Substitutions in a nanobody against a bacterial HEPN domain-containing protein

The target, a bacterial HEPN domain-containing protein: MGRHRGRPRQTELRRAVSAAYYAIFHVLAACGANLLVGTTRAHRSQPAWRQTYRSLEHRQAKNQCNIRQVMNRFPADIQAFGEQFVAMQVRRHEADYDPLATFSRSTVQQWIDETEKVIDLFQKTQRLDRCAFAVFVLFKLRR

The starting nanobody, numbered sequentially along its chain: EVQLVESGGGLVQAGGSLRLSCVASGISFSSKSNAWYRQPPGNERDWVATIIAKGYLYADSVKGRFTVSRDNAKNTLYLQMNSLEPEDTATYYCWDQRRQIWGQGTLVTVSS

All structures and all changes in binding described here were computed, and none was checked by experiment.

Step 1. The binder received aspartate in place of Tyr56 and glutamine in place of Leu57, both in CDR2, plus lysine in place of Arg98 in CDR3. Tyr56 had no stable contact, Leu57 lay against target Asp113, Glu114 and Lys117, and Arg98 touched target Arg68 and Glu83 and hydrogen-bonded to Asn72. The variant ranked far lower, and the starting design remained the current lead. No reliable complex emerged, leaving the cause unclear.

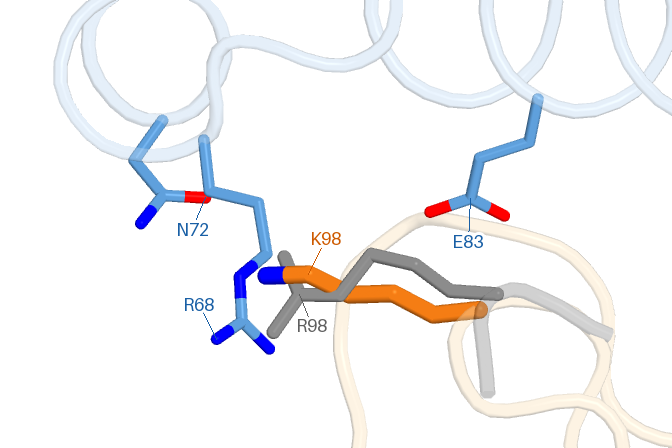
Lysine in place of Arg98, overlaid on the earlier pose near Arg68, Asn72 and Glu83, with the old side chain gray, the new one orange and target residues blue. Only one of the repeated predictions is pictured each time, with dashes for its possible hydrogen bonds; the text follows the consensus of the predictions, so the two can differ.

Step 2. Valine went in place of the binder's Leu57, which rested on helical target residues Asp113, Glu114 and Lys117. This variant was far superior by the score and became the current lead. Valine kept the same partners, while CDR1 lost hydrogen bonds to target Glu83 and a contact with Ala76. The contacts do not explain the gain, though a shorter branched side chain may sit more comfortably against the helix.

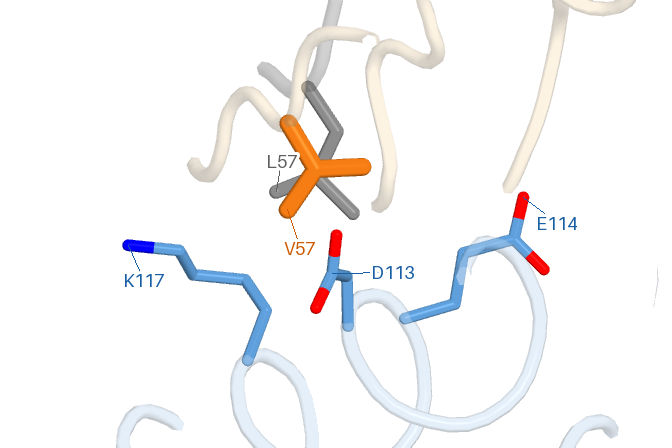
Valine in place of Leu57, beside target Asp113, Glu114 and Lys117.

Step 3. CDR2 took serine in place of Lys54, phenylalanine in place of Tyr56 and alanine in place of Val57. On the target, Lys54 had leaned on Asp77, Tyr56 had grazed Lys117, and Val57 had covered Asp113, Glu114 and Lys117. The calculation disfavored the set, which was dropped. Ser54 hydrogen-bonded to Asp77 and Phe56 still grazed Lys117, but Ala57 reached only Asp113. The lost packing may have outweighed the new bonds.

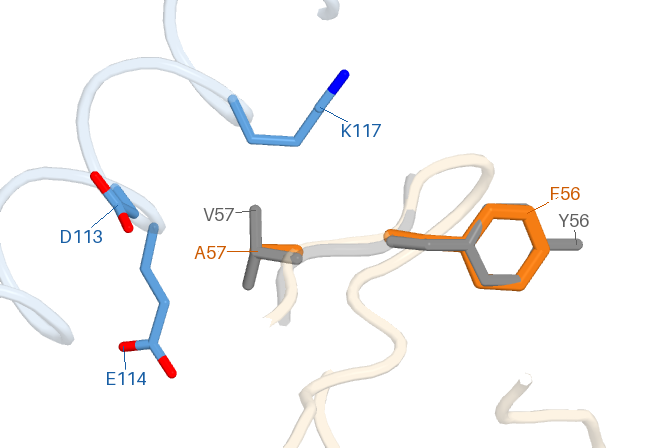
Alanine in place of Val57 and phenylalanine in place of Tyr56, near target Asp113, Glu114 and Lys117.

Step 4. The substitutions were aspartate in place of Ser31 in CDR1, methionine in place of Gly55 and arginine in place of Tyr58. Ser31 had no lasting partner, Gly55 brushed target Lys117 and Leu121, and Tyr58 brushed Asp113. Expected to be a much weaker binder, the variant was discarded. It docked differently, with Met55 on target Met1, Arg3, Glu12, Arg15 and Ala16, Asp31 near Arg15, and a backbone hydrogen bond between Arg58 and target Glu116. The original site perhaps could not accommodate the new side chains.

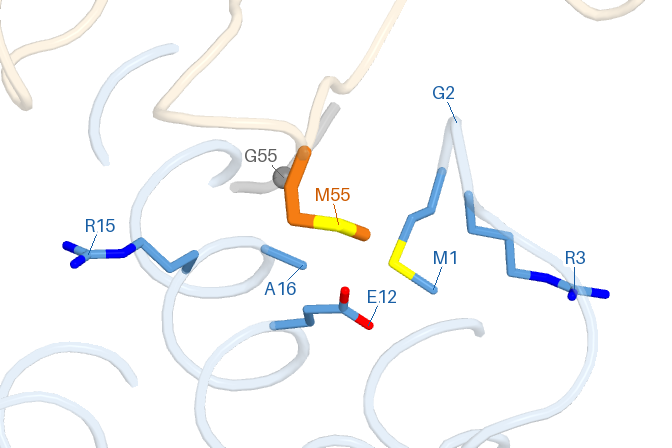
Methionine in place of Gly55, with the old binder overlaid on the new pose near target Met1, Arg3, Glu12, Arg15 and Ala16.

Step 5. The binder took glycine in place of Ser31, phenylalanine in place of Ile52 in CDR2, and glutamate in place of Tyr56. Ser31 was unengaged, Ile52 sat on target Lys117 and Val118, and Tyr56 skimmed Lys117. The design ranked higher and became the current lead. Phe52 spread across target Glu114, Lys117, Val118 and Leu121, while Gly31 only grazed Ala76 and Glu56 only grazed Lys117. Binder Arg98 gained a hydrogen bond to target Gln79, and binder Lys32 lost its packing. A broad ring plausibly suits this partly hydrophobic patch, but its effect was not isolated.

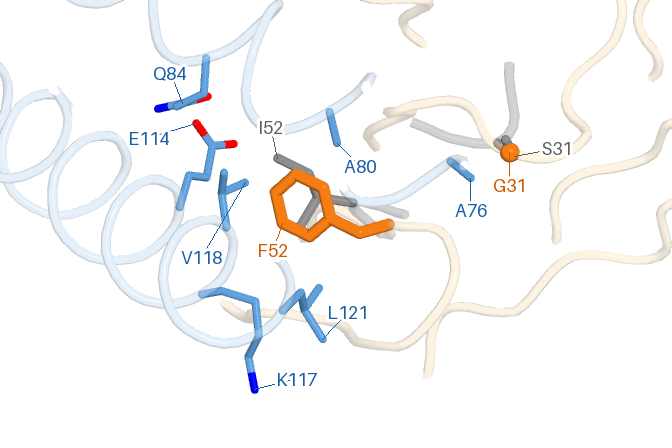
Phenylalanine in place of Ile52 and glycine in place of Ser31, with target Ala76, Glu114, Lys117, Val118 and Leu121.

Step 6. Proline was tried in place of the binder's Gly31, which lightly touched target Ala76. The ranking was essentially unchanged, and glycine stayed. Pro31 made no stable contact. Since flexible and rigid residues fared alike, this position probably contributed little.

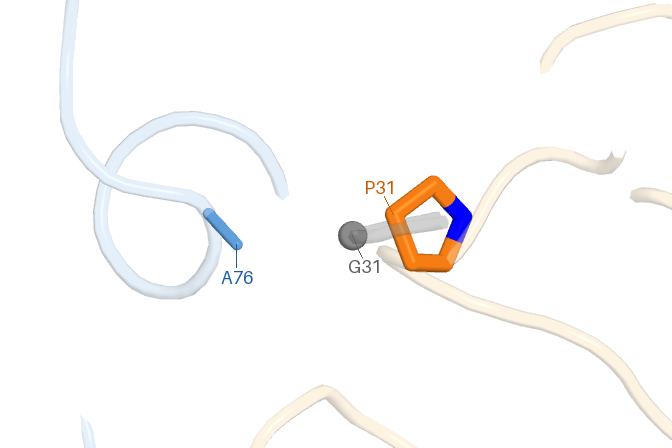
Proline in place of Gly31, near target Ala76.

Step 7. CDR2 received arginine in place of Lys54, tyrosine in place of Gly55 and asparagine in place of Val57. Lys54 had skimmed target Asp77 and Leu121, Gly55 had skimmed Leu121, and Val57 had rested on Glu114 and Lys117. The combination was expected to hurt greatly and was not kept. Its placement was uncertain; crowding at 55 or lost nonpolar packing at 57 could be responsible.

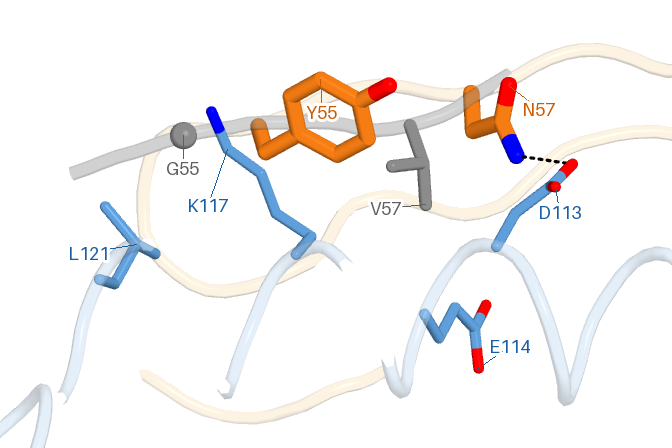
Asparagine in place of Val57 and tyrosine in place of Gly55, near target Asp113, Glu114, Lys117 and Leu121.

Step 8. This step put glycine in place of Ser33 in CDR1, tyrosine in place of Thr50 in CDR2, and glutamine in place of Val57. Ser33 had no regular partner, Thr50 packed against and hydrogen-bonded to target Glu114, and Val57 touched Glu114 and Lys117. The calculation strongly disfavored the variant, so the current lead stood. No dependable pose was found, possibly because both residues facing Glu114 had grown.

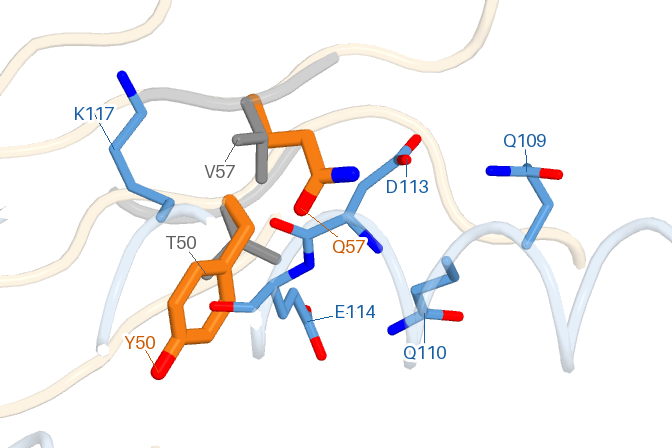
Glutamine in place of Val57 and tyrosine in place of Thr50, overlaid on the earlier pose near target Gln110, Glu114 and Lys117.

Step 9. The binder was given glutamate in place of the unengaged Ser33, serine in place of Thr50 and lysine in place of Arg98. Thr50 bonded to target Glu114, while Arg98, despite lying near the positive Arg68, hydrogen-bonded to Gln79 and formed a salt bridge with Glu83. Far inferior by the score, the set was dropped. The model could not settle on a complex. Lysine keeps arginine's charge but lacks its broad hydrogen-bonding group, which may have mattered.

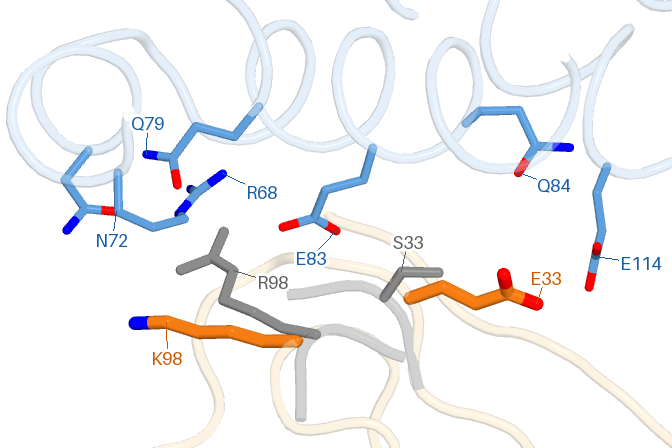
Lysine in place of Arg98 and glutamate in place of Ser33, overlaid on the earlier pose near target Arg68, Gln79, Glu83 and Glu114.

Step 10. Asparagine went in place of Gly31, leucine in place of Phe52 and alanine in place of Val57. Gly31 had brushed target Ala76, Phe52 had spanned Glu114, Lys117, Val118 and Leu121, and Val57 had shared Glu114 and Lys117. The variant ranked much lower and was set aside. It docked unreliably, perhaps because two packing side chains shrank together.

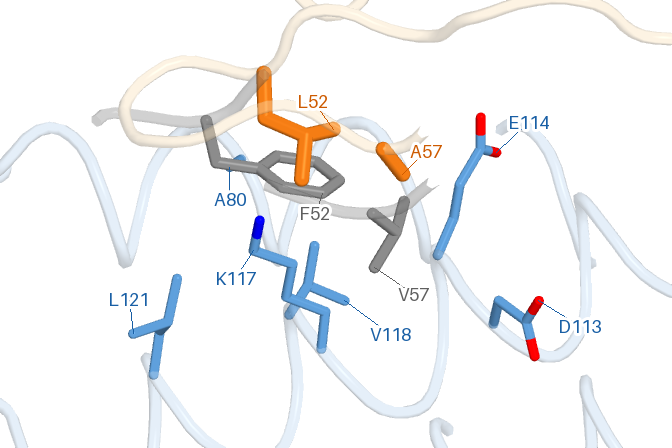
Leucine in place of Phe52 and alanine in place of Val57, near target Glu114, Lys117, Val118 and Leu121.

Step 11. The substitutions were aspartate in place of Ser33, leucine in place of Gly55 and valine in place of Tyr58. Ser33 lacked a steady contact, while Gly55 and Tyr58 grazed target Leu121 and Asp113, respectively. A much weaker binder was expected, and the current lead was retained. Asp33 stayed unengaged and Val58 still grazed Asp113. Leu55 pressed on Leu121, but the pose shifted: binder Trp47 gained a backbone hydrogen bond to target Ser106, and Phe52 lost Glu114, Lys117 and Leu121. Bulk at 55 may have displaced the ring.

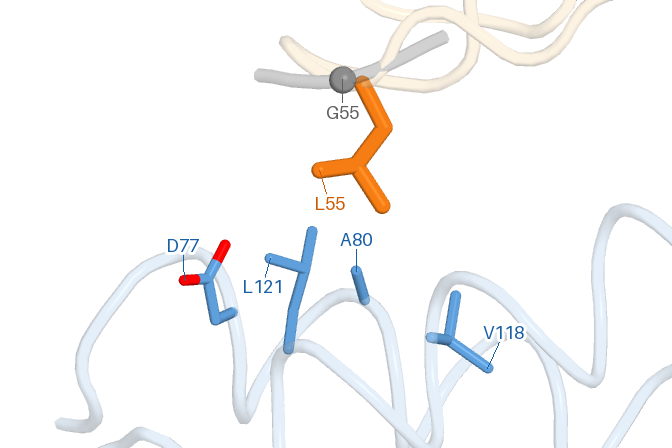
Leucine in place of Gly55, with the old binder overlaid on the new pose near target Asp77, Val118 and Leu121.

Step 12. The binder took leucine in place of Phe52, threonine in place of Val57 and proline in place of Gln97 in CDR3. Phe52 and Val57 both lay on the target helix around Glu114 and Lys117, and Gln97 just reached Glu83. These were expected to hurt considerably and were not carried forward. With no trustworthy pose, ring loss, added polarity and a stiffened CDR3 all remained possible causes.

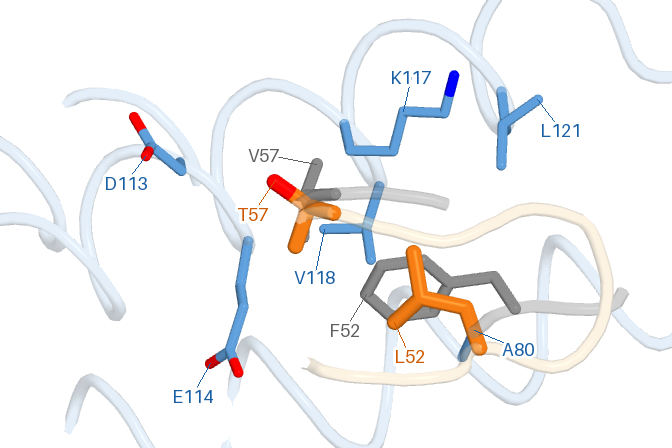
Leucine in place of Phe52 and threonine in place of Val57, near target Glu114, Lys117, Val118 and Leu121.

Step 13. Tyrosine was tested alone in place of the binder's Thr50, the hydrogen-bond partner of target Glu114. It ranked far lower, so threonine stayed. No convincing complex formed, suggesting that the ring was too large for this spot. This substitution could by itself account for step 8.

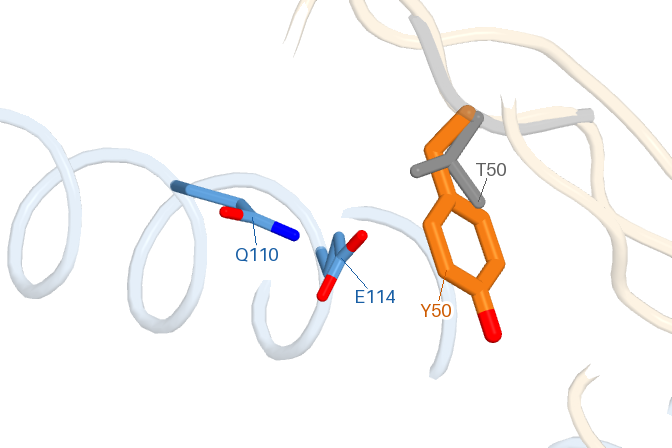
Tyrosine in place of Thr50, overlaid on the earlier pose near target Gln110 and Glu114.

Step 14. Lysine went in place of Val57, phenylalanine in place of Gln97 and histidine in place of Arg98. Val57 had packed against target Glu114 and Lys117, Gln97 had skimmed Glu83, and Arg98 had bonded to Gln79 and Glu83. The variant was much inferior by the score and was abandoned. Its pose was unresolved, but histidine, shorter and mostly neutral, would probably not sustain the salt bridge.

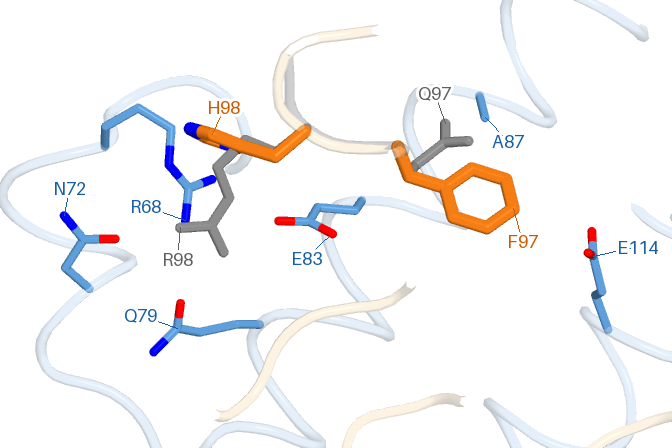
Histidine in place of Arg98 and phenylalanine in place of Gln97, overlaid on the earlier pose near target Arg68, Gln79 and Glu83.

Step 15. The binder received threonine in place of Ser33, serine in place of Lys54 and lysine in place of Gln97. Ser33 had no stable partner, Lys54 brushed target Asp77 and Leu121, and Gln97 brushed Glu83. The calculation favored this design, which became the current lead. Ser54 hydrogen-bonded to Asp77 through both side chain and backbone, Lys97 bonded to target Gln84, and Thr33 grazed Ala80 and Glu83. The new bonds may have outweighed binder Asp60 moving near the like-charged target Asp113. Ser54 had also appeared in the lower-ranked step 3, so it did not guarantee a gain.

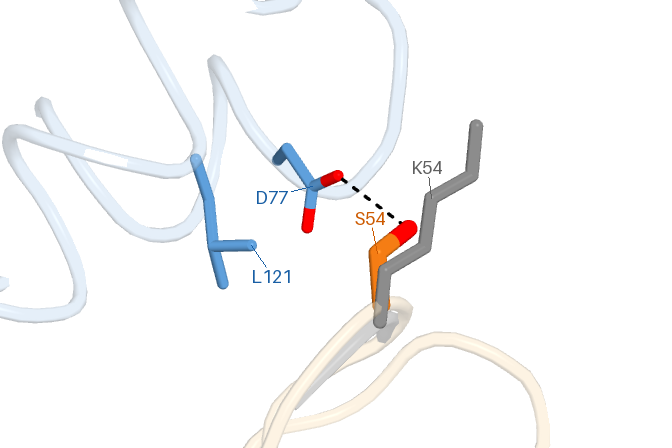
Serine in place of Lys54, beside target Asp77 and Leu121.

Step 16. CDR2 took asparagine in place of Gly55, threonine in place of Glu56 and proline in place of Tyr58. The old residues lightly touched target Leu121, Lys117 and Asp113, respectively. The set was strongly disfavored by the calculation and was dropped. No reliable pose resulted; removing a glycine and adding a proline may have distorted the loop.

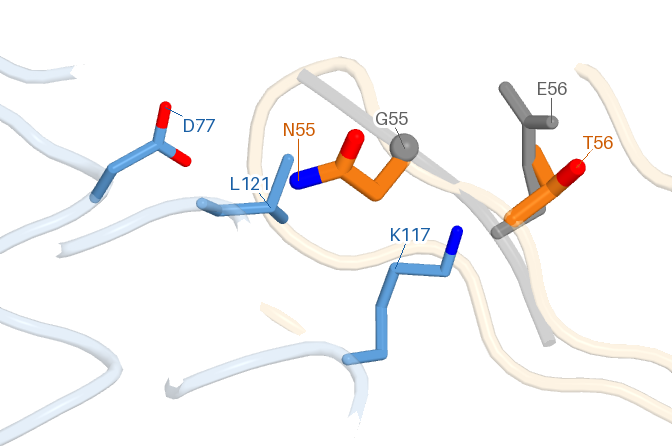
Asparagine in place of Gly55 and threonine in place of Glu56, overlaid on the earlier pose near target Asp77, Lys117 and Leu121.

Step 17. The sole substitution was threonine in place of the binder's Gly55, which skimmed target Leu121. The variant was expected to be a far weaker binder, and glycine was retained. It could not be placed with confidence. So slight a contact hardly explains this, but glycine may permit a tight turn or a close approach that a side chain prevents.

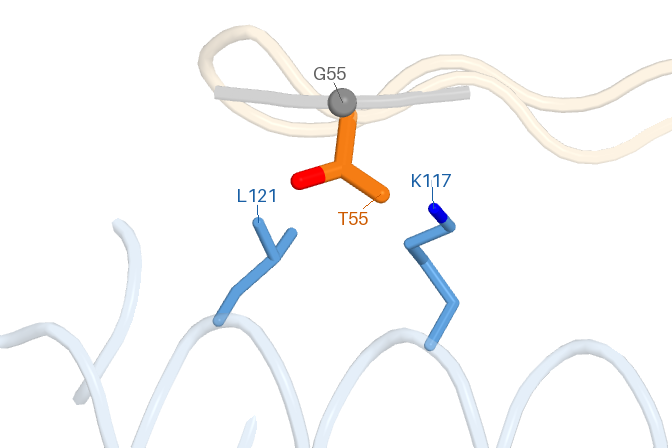
Threonine in place of Gly55, overlaid on the earlier pose near target Lys117 and Leu121.

Step 18. The binder was given isoleucine in place of Phe52, histidine in place of Val57 and serine in place of Arg98. Phe52 had covered target Glu114, Lys117, Val118 and Leu121, Val57 had touched Asp113 and Glu114, and Arg98 had held Gln79 and Glu83. The variant ranked far below the current lead and was discarded. No dependable complex was found, plausibly because packing and polar anchors were disturbed together.

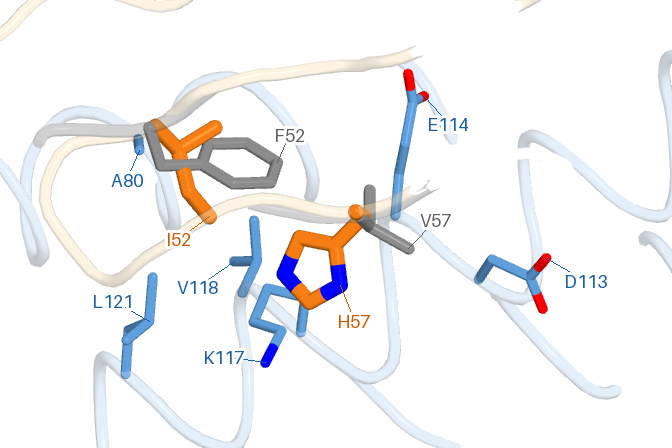
Isoleucine in place of Phe52 and histidine in place of Val57, overlaid on the earlier pose near target Asp113, Glu114, Lys117, Val118 and Leu121.

The best design came from step 15, carrying Gly31, Thr33, Phe52, Ser54, Glu56, Val57 and Lys97. It ranked far above the start, with a confidently predicted interface.

Its sequence: EVQLVESGGGLVQAGGSLRLSCVASGISFSGKTNAWYRQPPGNERDWVATIFASGEVYADSVKGRFTVSRDNAKNTLYLQMNSLEPEDTATYYCWDKRRQIWGQGTLVTVSS

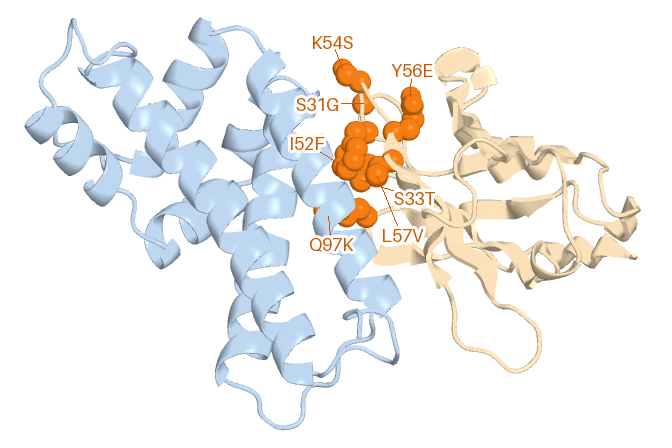
The final complex, with the target pale blue, the binder pale orange and side chains that differ from the start as orange spheres.

Against the target helix running from Gln110 to Leu121, the predictions favored a compact hydrogen-bonding threonine at binder position 50, an aromatic ring at 52 and a short branched valine at 57. Framework Tyr37 and Trp47 met target Gln110, although neither was varied. On the target's Asp77 to Gln84 stretch, the preferred design offered polar partners: Ser54 for Asp77, Lys97 for Gln84, and Arg98 for Gln79 and Glu83. Support for 52, 54, 97 and 98 came only from combined substitutions.

The predictions argued most directly against tyrosine at 50 and threonine at 55, each tested alone. Every other replacement of Gly55, and every variant that gave up Phe52, Val57 or Arg98, also ranked lower, whereas position 31 tolerated glycine and proline equally.